Mutations in a minibinder designed against a Robbsia excisionase

The target was an excisionase from Robbsia, represented by a sequence that may be only one domain of the protein. The site was a largely helical surface with adjoining loops, mixing aromatic and aliphatic side chains with charges of both signs.

Target sequence: MSMSRAKLVPIGVWAANTIANHTGKAPHPNTLRRWANDGKISPPATRVGKNFYVREDARYVDVQAERLERMISGS

Starting minibinder, 92 residues: MSEKERKKKIKKELKEYIKKKGEKATFRSLSEAIAEKFGISRKIARIKLDSVLDEVASENGIPDGDLDEILEVAKKNPKLLEEILDLIVKYA

A model of the two together, with the target as the first chain:
Amino acid sequence: MSMSRAKLVPIGVWAANTIANHTGKAPHPNTLRRWANDGKISPPATRVGKNFYVREDARYVDVQAERLERMISGS
Amino acid sequence: MSEKERKKKIKKELKEYIKKKGEKATFRSLSEAIAEKFGISRKIARIKLDSVLDEVASENGIPDGDLDEILEVAKKNPKLLEEILDLIVKYA
């Protein structure tokens, strides 16, 4: 196990700083929880107690689109 | 045209889209229609619709689940559909 060098922040703080810039509003908490559980945040969210934490430089990813792109490119 | 009137027009167009498409108005296809109507990327439209569906589901005691299942419930319930459309135009 290795220590993360990037700061971990609550998922809601990440969404307010990162997603809201593009959407005008941070997504609903249930949306963020689903993203964490479905692997739509990269690097993956870390669960601490009842809350999710993510790297402050984490990004939202469209898992379906990334799978299609990988298949097409043959990488 | 005022921002309020533009949102009212888009709301009406999205409602008509859902009625005409029926089963073919899925999370993905509705997201694409939203992207076109508001001139935003498909990725941003998916994020916005995802959030709206979860907000309405939460307010109405609908369990977390497949976004298409939530949308199907809303299509059969005019009150829920109206709430979804209102939030789509409010947050766009």

The starting binder met the target mainly through its third helix. All structures and binding effects described here were inferred by computation, and none was observed experimentally. Each mutant was made from the working design, the best found up to that point, and compared with it. Mutations always refer to the binder.

The first mutant, Lys43Val + Lys48Ser, ranked level with the starting design and was not kept. Both lysines lay in helix 3, where Lys43 hydrogen-bonded to the backbone of target Tyr60 and Lys48 to that of target Thr23. Valine still leaned on Tyr60, while serine only grazed Thr23. Both hydrogen bonds disappeared without apparent cost, suggesting that neither was essential.

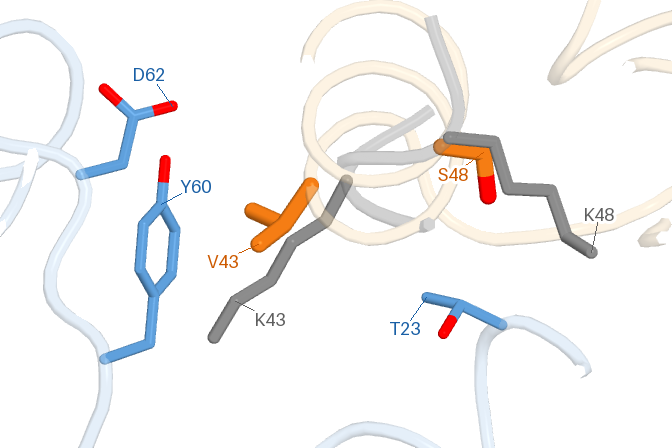
Lys43Val + Lys48Ser near Thr23, Tyr60 and Asp62, with old side chains in gray, new ones in orange and target residues in blue. Each close-up shows one of several predicted models, with close polar atoms joined by dashes; the discussion ignores those that don't recur across predictions.

Ile44Tyr + Asp64Tyr was predicted to impair binding severely. Ile44, in helix 3, had rested against target His22 and Thr23, and Asp64, in a loop, had brushed target Asn30 and Arg34. The mutant could not be placed reliably on the target, so the effects of the two bulky rings could not be separated.

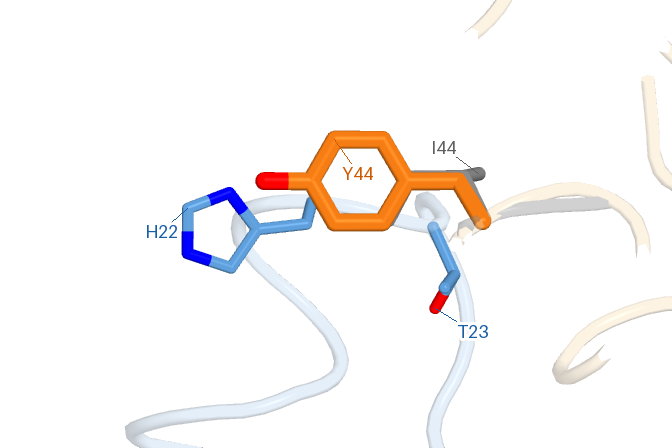
Ile44Tyr overlaid on the earlier pose, beside target His22 and Thr23.

Ile44Ala + Ile47Val also ranked far lower. Ile47 had sat in the middle of the binding helix, against target Thr23, Trp35 and Tyr60. Both mutations removed nonpolar bulk, which may have left this patch poorly filled, although no dependable complex was obtained to show it.

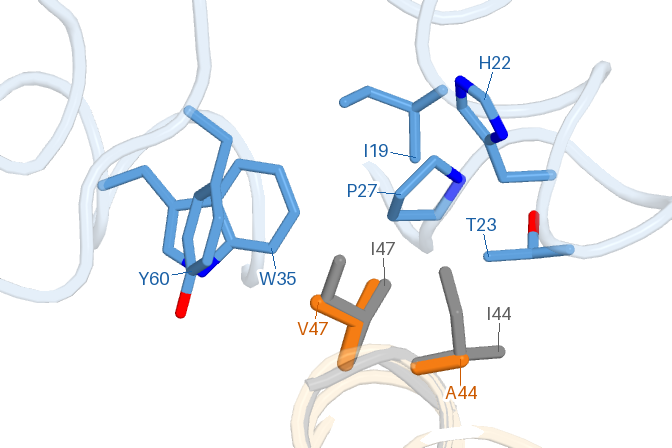
Ile44Ala + Ile47Val overlaid on the earlier pose, near target His22, Thr23, Trp35 and Tyr60.

By the model, Ile47Phe + Glu55Trp + Gly65Tyr was much less likely to bind. Aromatic rings replaced the central isoleucine, a helix 3 glutamate lying against target His28, and a loop glycine at the edge of target Arg34. Crowding was a plausible cause, but the binder's position was too uncertain to locate a clash.

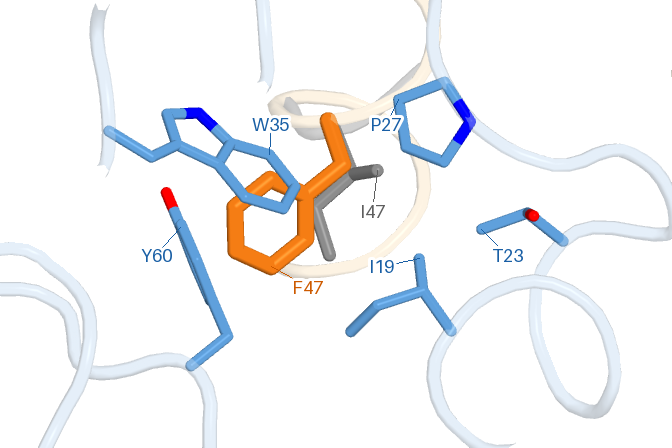
Ile47Phe overlaid on the earlier pose, among target Ile19, Thr23, Trp35 and Tyr60.

Lys43Ser + Ile47Asn + Asp54Ser underperformed badly in silico and had no well-defined binding mode. Asp54, further along helix 3, had formed a salt bridge with target Arg34 and hydrogen-bonded to both the side chain and backbone of target Thr31. Serine could not supply that charge, and asparagine brought a polar amide to a largely nonpolar patch. Either change, or the shortening at position 43, could have contributed.

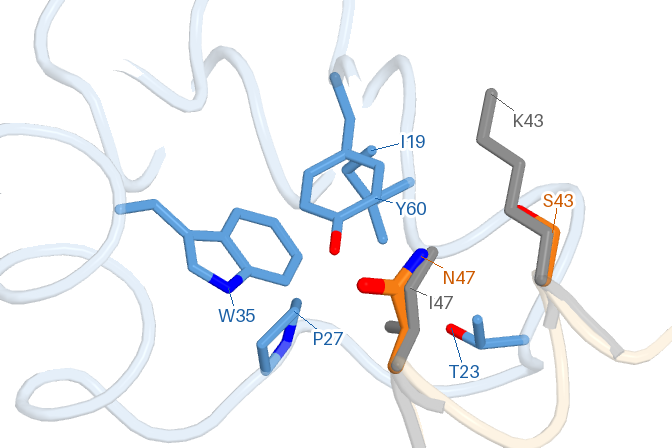
Lys43Ser + Ile47Asn overlaid on the earlier pose, near target Thr23, Trp35 and Tyr60.

A large drop in rank followed Lys48Glu + Ser51Phe + Leu67Trp. Ser51, in helix 3, had fitted against target Pro27 and hydrogen-bonded to the backbone of target His28, while Leu67, in helix 4, had lain against target Arg34. Phenylalanine had no hydroxyl and needed much more room, but with a charge reversal and a tryptophan added too, and no trustworthy structure, the cause remained open.

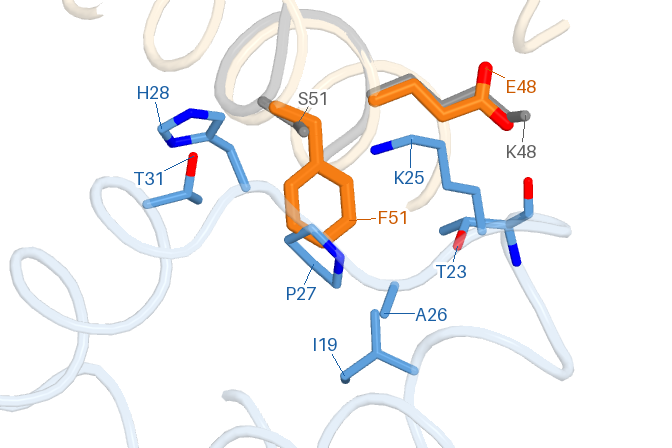
Lys48Glu + Ser51Phe overlaid on the earlier pose, near target Thr23, Pro27 and His28.

Arg46Lys + Ser51Asn was predicted to weaken binding greatly. Arg46, in helix 3, had formed a salt bridge with target Asp62. Although the mutations conserved charge and polarity, the mutant did not dock convincingly. Lysine may have lacked the reach and hydrogen-bonding geometry of arginine, or asparagine may have been too large beside target Pro27.

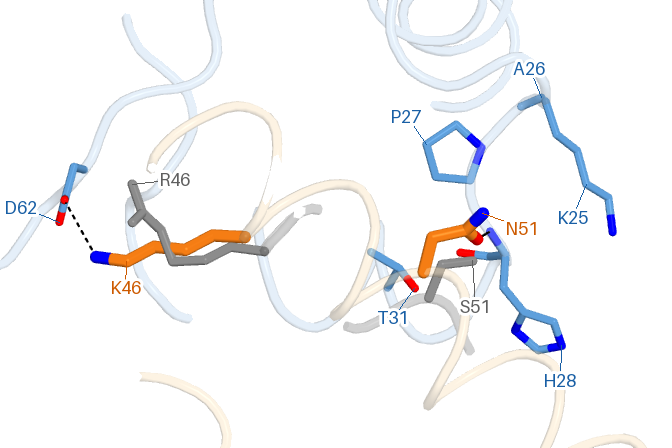
Arg46Lys + Ser51Asn with target Pro27, His28 and Asp62.

Asp50Glu + Gly65Asp ranked far higher and became the working design. In helix 3, Asp50 had touched target Thr31, formed a salt bridge with target Arg34 and hydrogen-bonded to target Trp35. Glutamate, longer by a methylene group, kept these interactions and also packed against the tryptophan. Asp65 made no persistent contact, but the backbone of neighbouring binder Asp64 gained a hydrogen bond to target Arg34. The gain could therefore have come from a closer fit at position 50, an altered loop, or both.

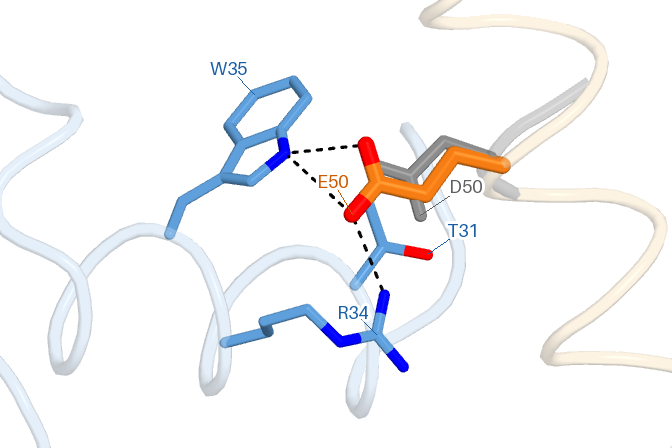
Asp50Glu with target Thr31, Arg34 and Trp35.

Lys43Ile + Glu55Gln + Ser58Ile, all in helix 3, underperformed this new working design in silico. Ile43 stayed on target Tyr60 and reached target Arg70, Gln55 remained against target His28, and Ile58 packed on that histidine where serine had only skimmed it. Binder Lys48 lost its hydrogen bond to target Thr23, but such a loss had been tolerated earlier, so the contacts did not readily explain the decline.

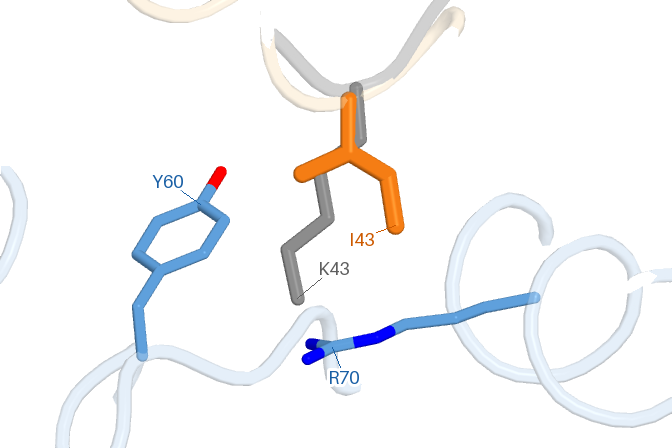
Lys43Ile with target Tyr60 and Arg70.

Arg28Tyr + Lys43Glu + Pro63Ser was predicted to improve binding and was carried forward. Arg28, in helix 2, had scarcely reached target Gln64, whereas tyrosine lay against target Asp62, Gln64 and Ala65 and hydrogen-bonded to Asp62. Binder Arg46 now also touched target Ala65 and formed a salt bridge with target Glu69. Glu43 stayed on target Tyr60, and Ser63, in the loop, made no lasting contact. The backbone hydrogen bond to target Arg34 passed from binder Asp64 to Asp65, and Asp64 lost a bond to target Asn30. The broader contact around Tyr28 and Arg46 was a likely source of the gain, though no mutation was tested alone.

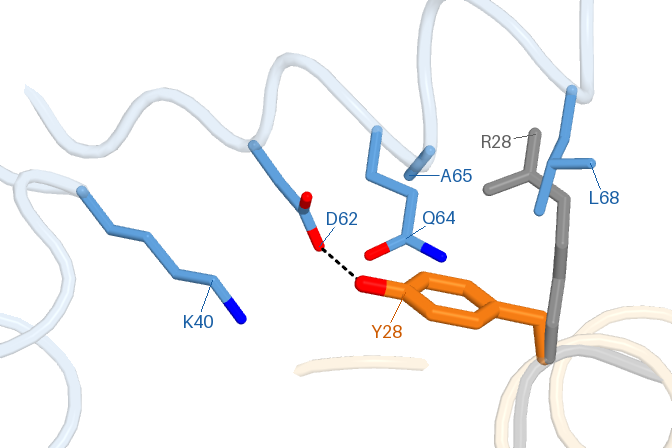
Arg28Tyr with target Asp62, Gln64, Ala65 and Leu68, the old binder overlaid on the new pose.

Glu32Lys + Ile47Val + Lys48Arg was far less likely to bind, according to the model, and gave no credible complex. Glu32, in helix 2, had been only marginally in contact with target Ile72, and arginine preserved the charge at position 48. Suspicion thus fell on valine, again shortening an isoleucine whose contacts by now included target Ile19.

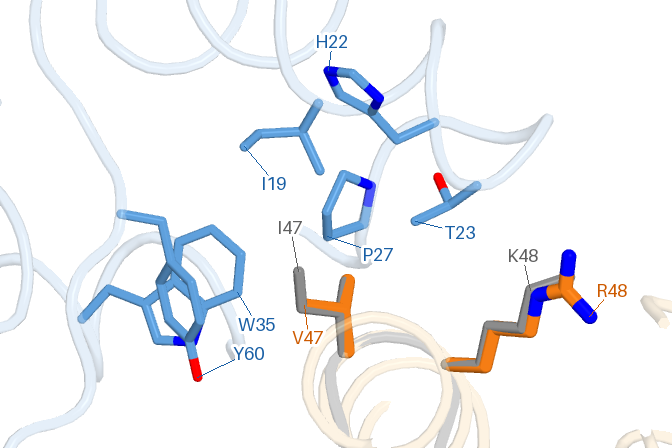
Ile47Val + Lys48Arg overlaid on the earlier pose, near target Ile19, Thr23, Trp35 and Tyr60.

Lys9Ala + Arg46Tyr + Ser51Asp ranked much lower, with its placement unresolved. Lys9, in helix 1, had made no regular contact with the target. Tyrosine could not reproduce the salt bridges from Arg46 to target Asp62 and Glu69, and aspartate put a charge where serine had approached the target backbone at His28. Both were plausible liabilities.

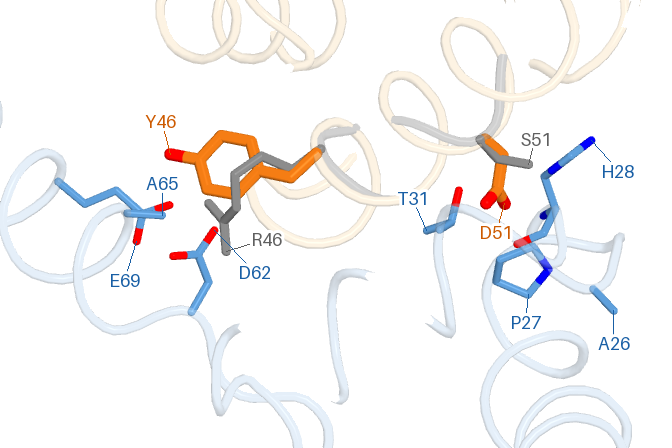
Arg46Tyr + Ser51Asp overlaid on the earlier pose, near target Pro27, His28, Asp62 and Glu69.

For Arg46Asp + Lys48Tyr, the predicted loss of binding was again large. No reliable structure emerged, but aspartate would have faced the target carboxylates that arginine had paired with, making repulsion a reasonable inference. The tyrosine introduced beside target Thr23 may have added to the loss.

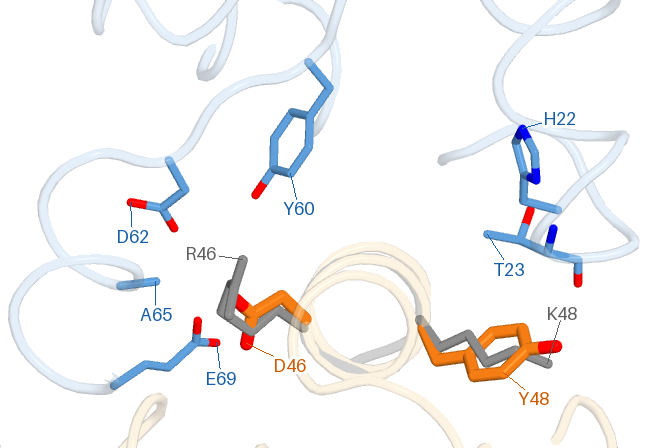
Arg46Asp + Lys48Tyr overlaid on the earlier pose, near target Thr23, Asp62 and Glu69.

Glu43Tyr + Ile44Tyr + Ser63Asp fell far below the working design in silico. Both tyrosines retained the earlier packing and added hydrogen bonds, Tyr43 to the backbone of target Tyr60 and Tyr44 to target His22, while Asp63 stayed clear of the target. However, binder Asp65 and Leu67 both lost contact with target Arg34. The new bonds at one end of the interface apparently did not compensate for loosening at the other.

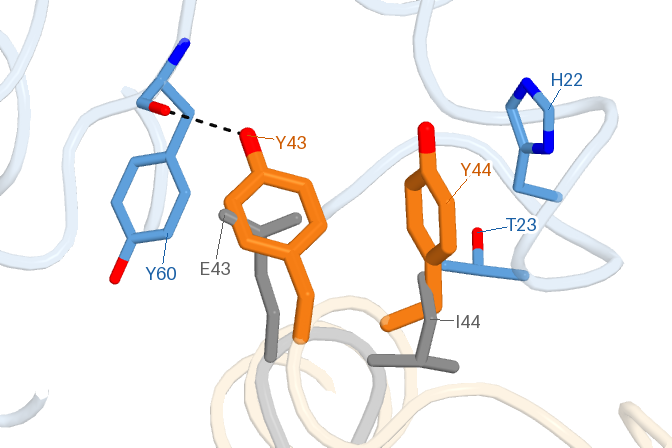
Glu43Tyr + Ile44Tyr with target His22, Thr23 and Tyr60.

Ile47Leu + Leu67Gln + Tyr91His was predicted to impair binding heavily and could not be positioned with confidence. Leucine kept the size of the central isoleucine but moved its branch point. Glutamine made the contact with target Arg34 polar, and histidine replaced a helix 5 tyrosine that had rested on target Lys25. Shape at position 47 may have mattered, but its effect was not isolated.

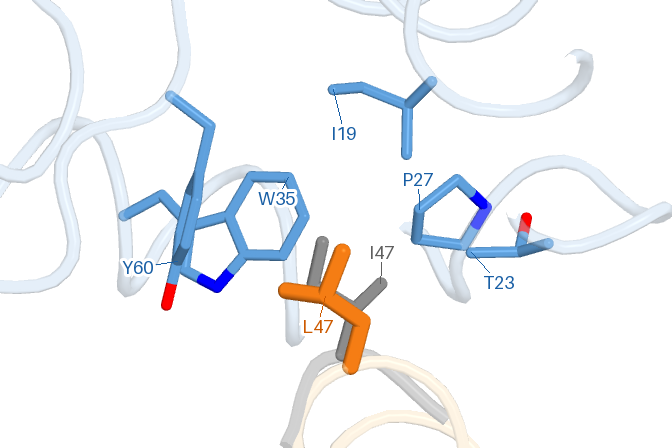
Ile47Leu with target Ile19, Thr23, Trp35 and Tyr60.

Lys20Glu + Glu32Ile + Tyr91Asp outperformed the working design in silico and replaced it. Asp91 exchanged the tyrosine's packing on target Lys25 for a salt bridge. Glu20, in helix 1, remained away from the interface, Ile32 only brushed target Ile72, and binder Ile44 lost its contact with target Thr23. The new charge pair was the most direct explanation, although the other mutations could have acted indirectly.

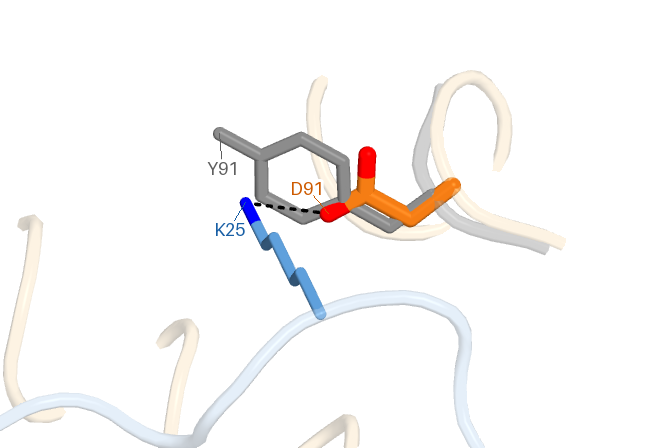
Tyr91Asp with target Lys25.

The model made Ile47Leu + Ser51Ala + Ile70Val much less likely to bind. Alanine removed the serine hydroxyl near target His28, valine trimmed a helix 4 residue at the fringe of target Arg34, and leucine again reshaped the central contact. That such modest changes left no dependable pose suggested a close fit around positions 47 and 51.

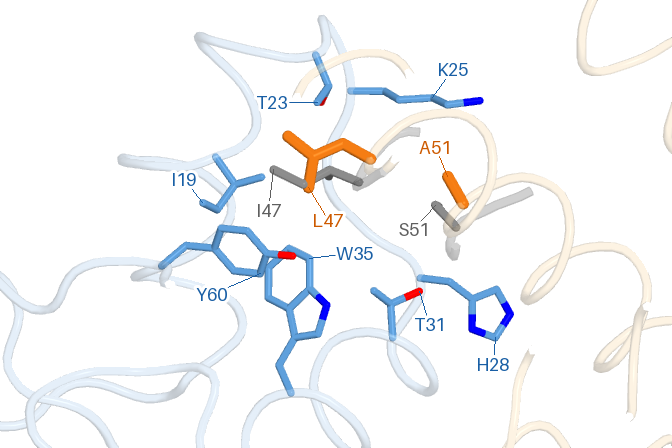
Ile47Leu + Ser51Ala with target Ile19, Thr23, His28, Trp35 and Tyr60.

Ser58Thr + Val73Ile left predicted binding essentially unchanged and was not adopted. Thr58 hydrogen-bonded to target Asn30, which serine had hardly reached, while position 73, in helix 4, stayed out of contact. The added bond brought no evident benefit, perhaps because an exposed polar group was served equally well by water.

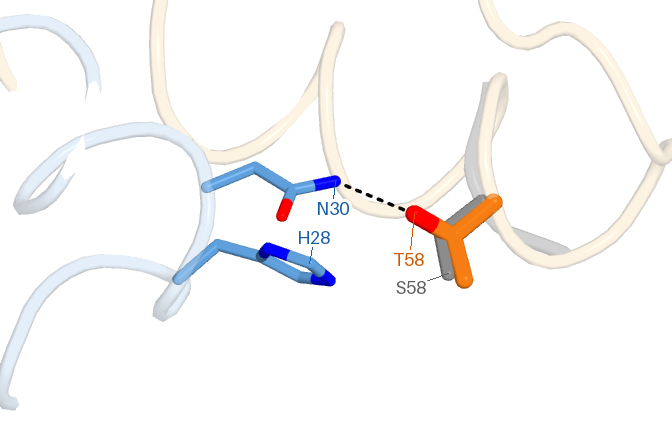
Ser58Thr with target His28 and Asn30.

Tyr28Lys + Asp64Val + Asp91Tyr ranked far lower. Lysine made none of the tyrosine's contacts with target Asp62, Ala65 and Leu68, and Tyr91 returned to packing on target Lys25 without a salt bridge. Val64, like the aspartate it replaced, had no stable contact. The binder also shifted, with Arg46 leaving target Ala65 and Ile47 leaving target Ile19. This was consistent with Tyr28 and Asp91 helping to seat the binder, without distinguishing their contributions.

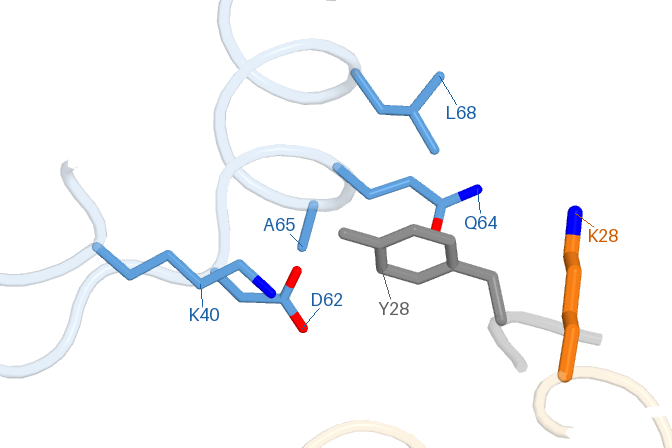
Tyr28Lys with target Asp62, Gln64, Ala65 and Leu68.

The best design overall carried Lys20Glu + Arg28Tyr + Glu32Ile + Lys43Glu + Asp50Glu + Pro63Ser + Gly65Asp + Tyr91Asp. It ranked far above the starting design, and its interface was predicted with confidence.

Final sequence: MSEKERKKKIKKELKEYIKEKGEKATFYSLSIAIAEKFGISREIARIKLESVLDEVASENGISDDDLDEILEVAKKNPKLLEEILDLIVKDA

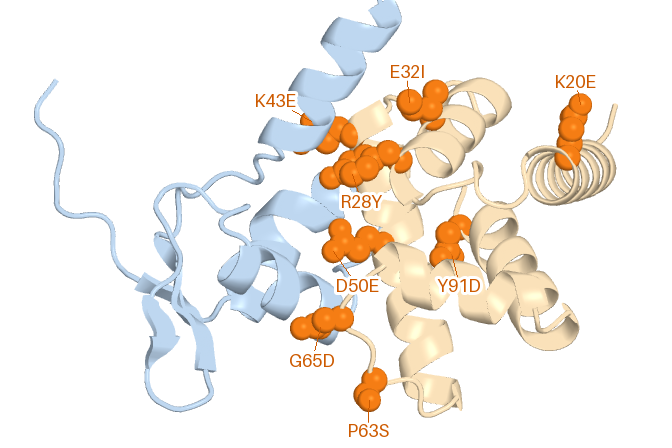
The final complex, with the target in pale blue, the binder in pale orange and side chains differing from the start as orange spheres.

The predictions favored a binder whose third helix fitted the target closely. At its centre were Ile47, against target Ile19, Thr23, Trp35 and Tyr60, and the small, hydroxyl-bearing Ser51, beside target Pro27 and His28. Arginine at binder position 46 suited target Asp62 and Glu69, while the carboxylates of Glu50 and Asp54 suited target Arg34 and the hydrogen-bond donors of target Trp35 and Thr31. On the flanks, the favored binder residues were Tyr28 against target Asp62, Ala65 and Leu68, Ile44 against target His22, Leu67 and the backbone of Asp65 against target Arg34, and Asp91 opposite target Lys25. Positions 43, 48 and 58 accepted some substitutions.

Every mutant that altered binder Ile44, Arg46, Ile47 or Ser51 ranked far lower, even when the replacement was conservative, although each carried other mutations too. The predictions therefore argued against changing these residues, adding aromatic bulk along the binding helix, or gaining peripheral hydrogen bonds at the expense of the contacts around target Arg34.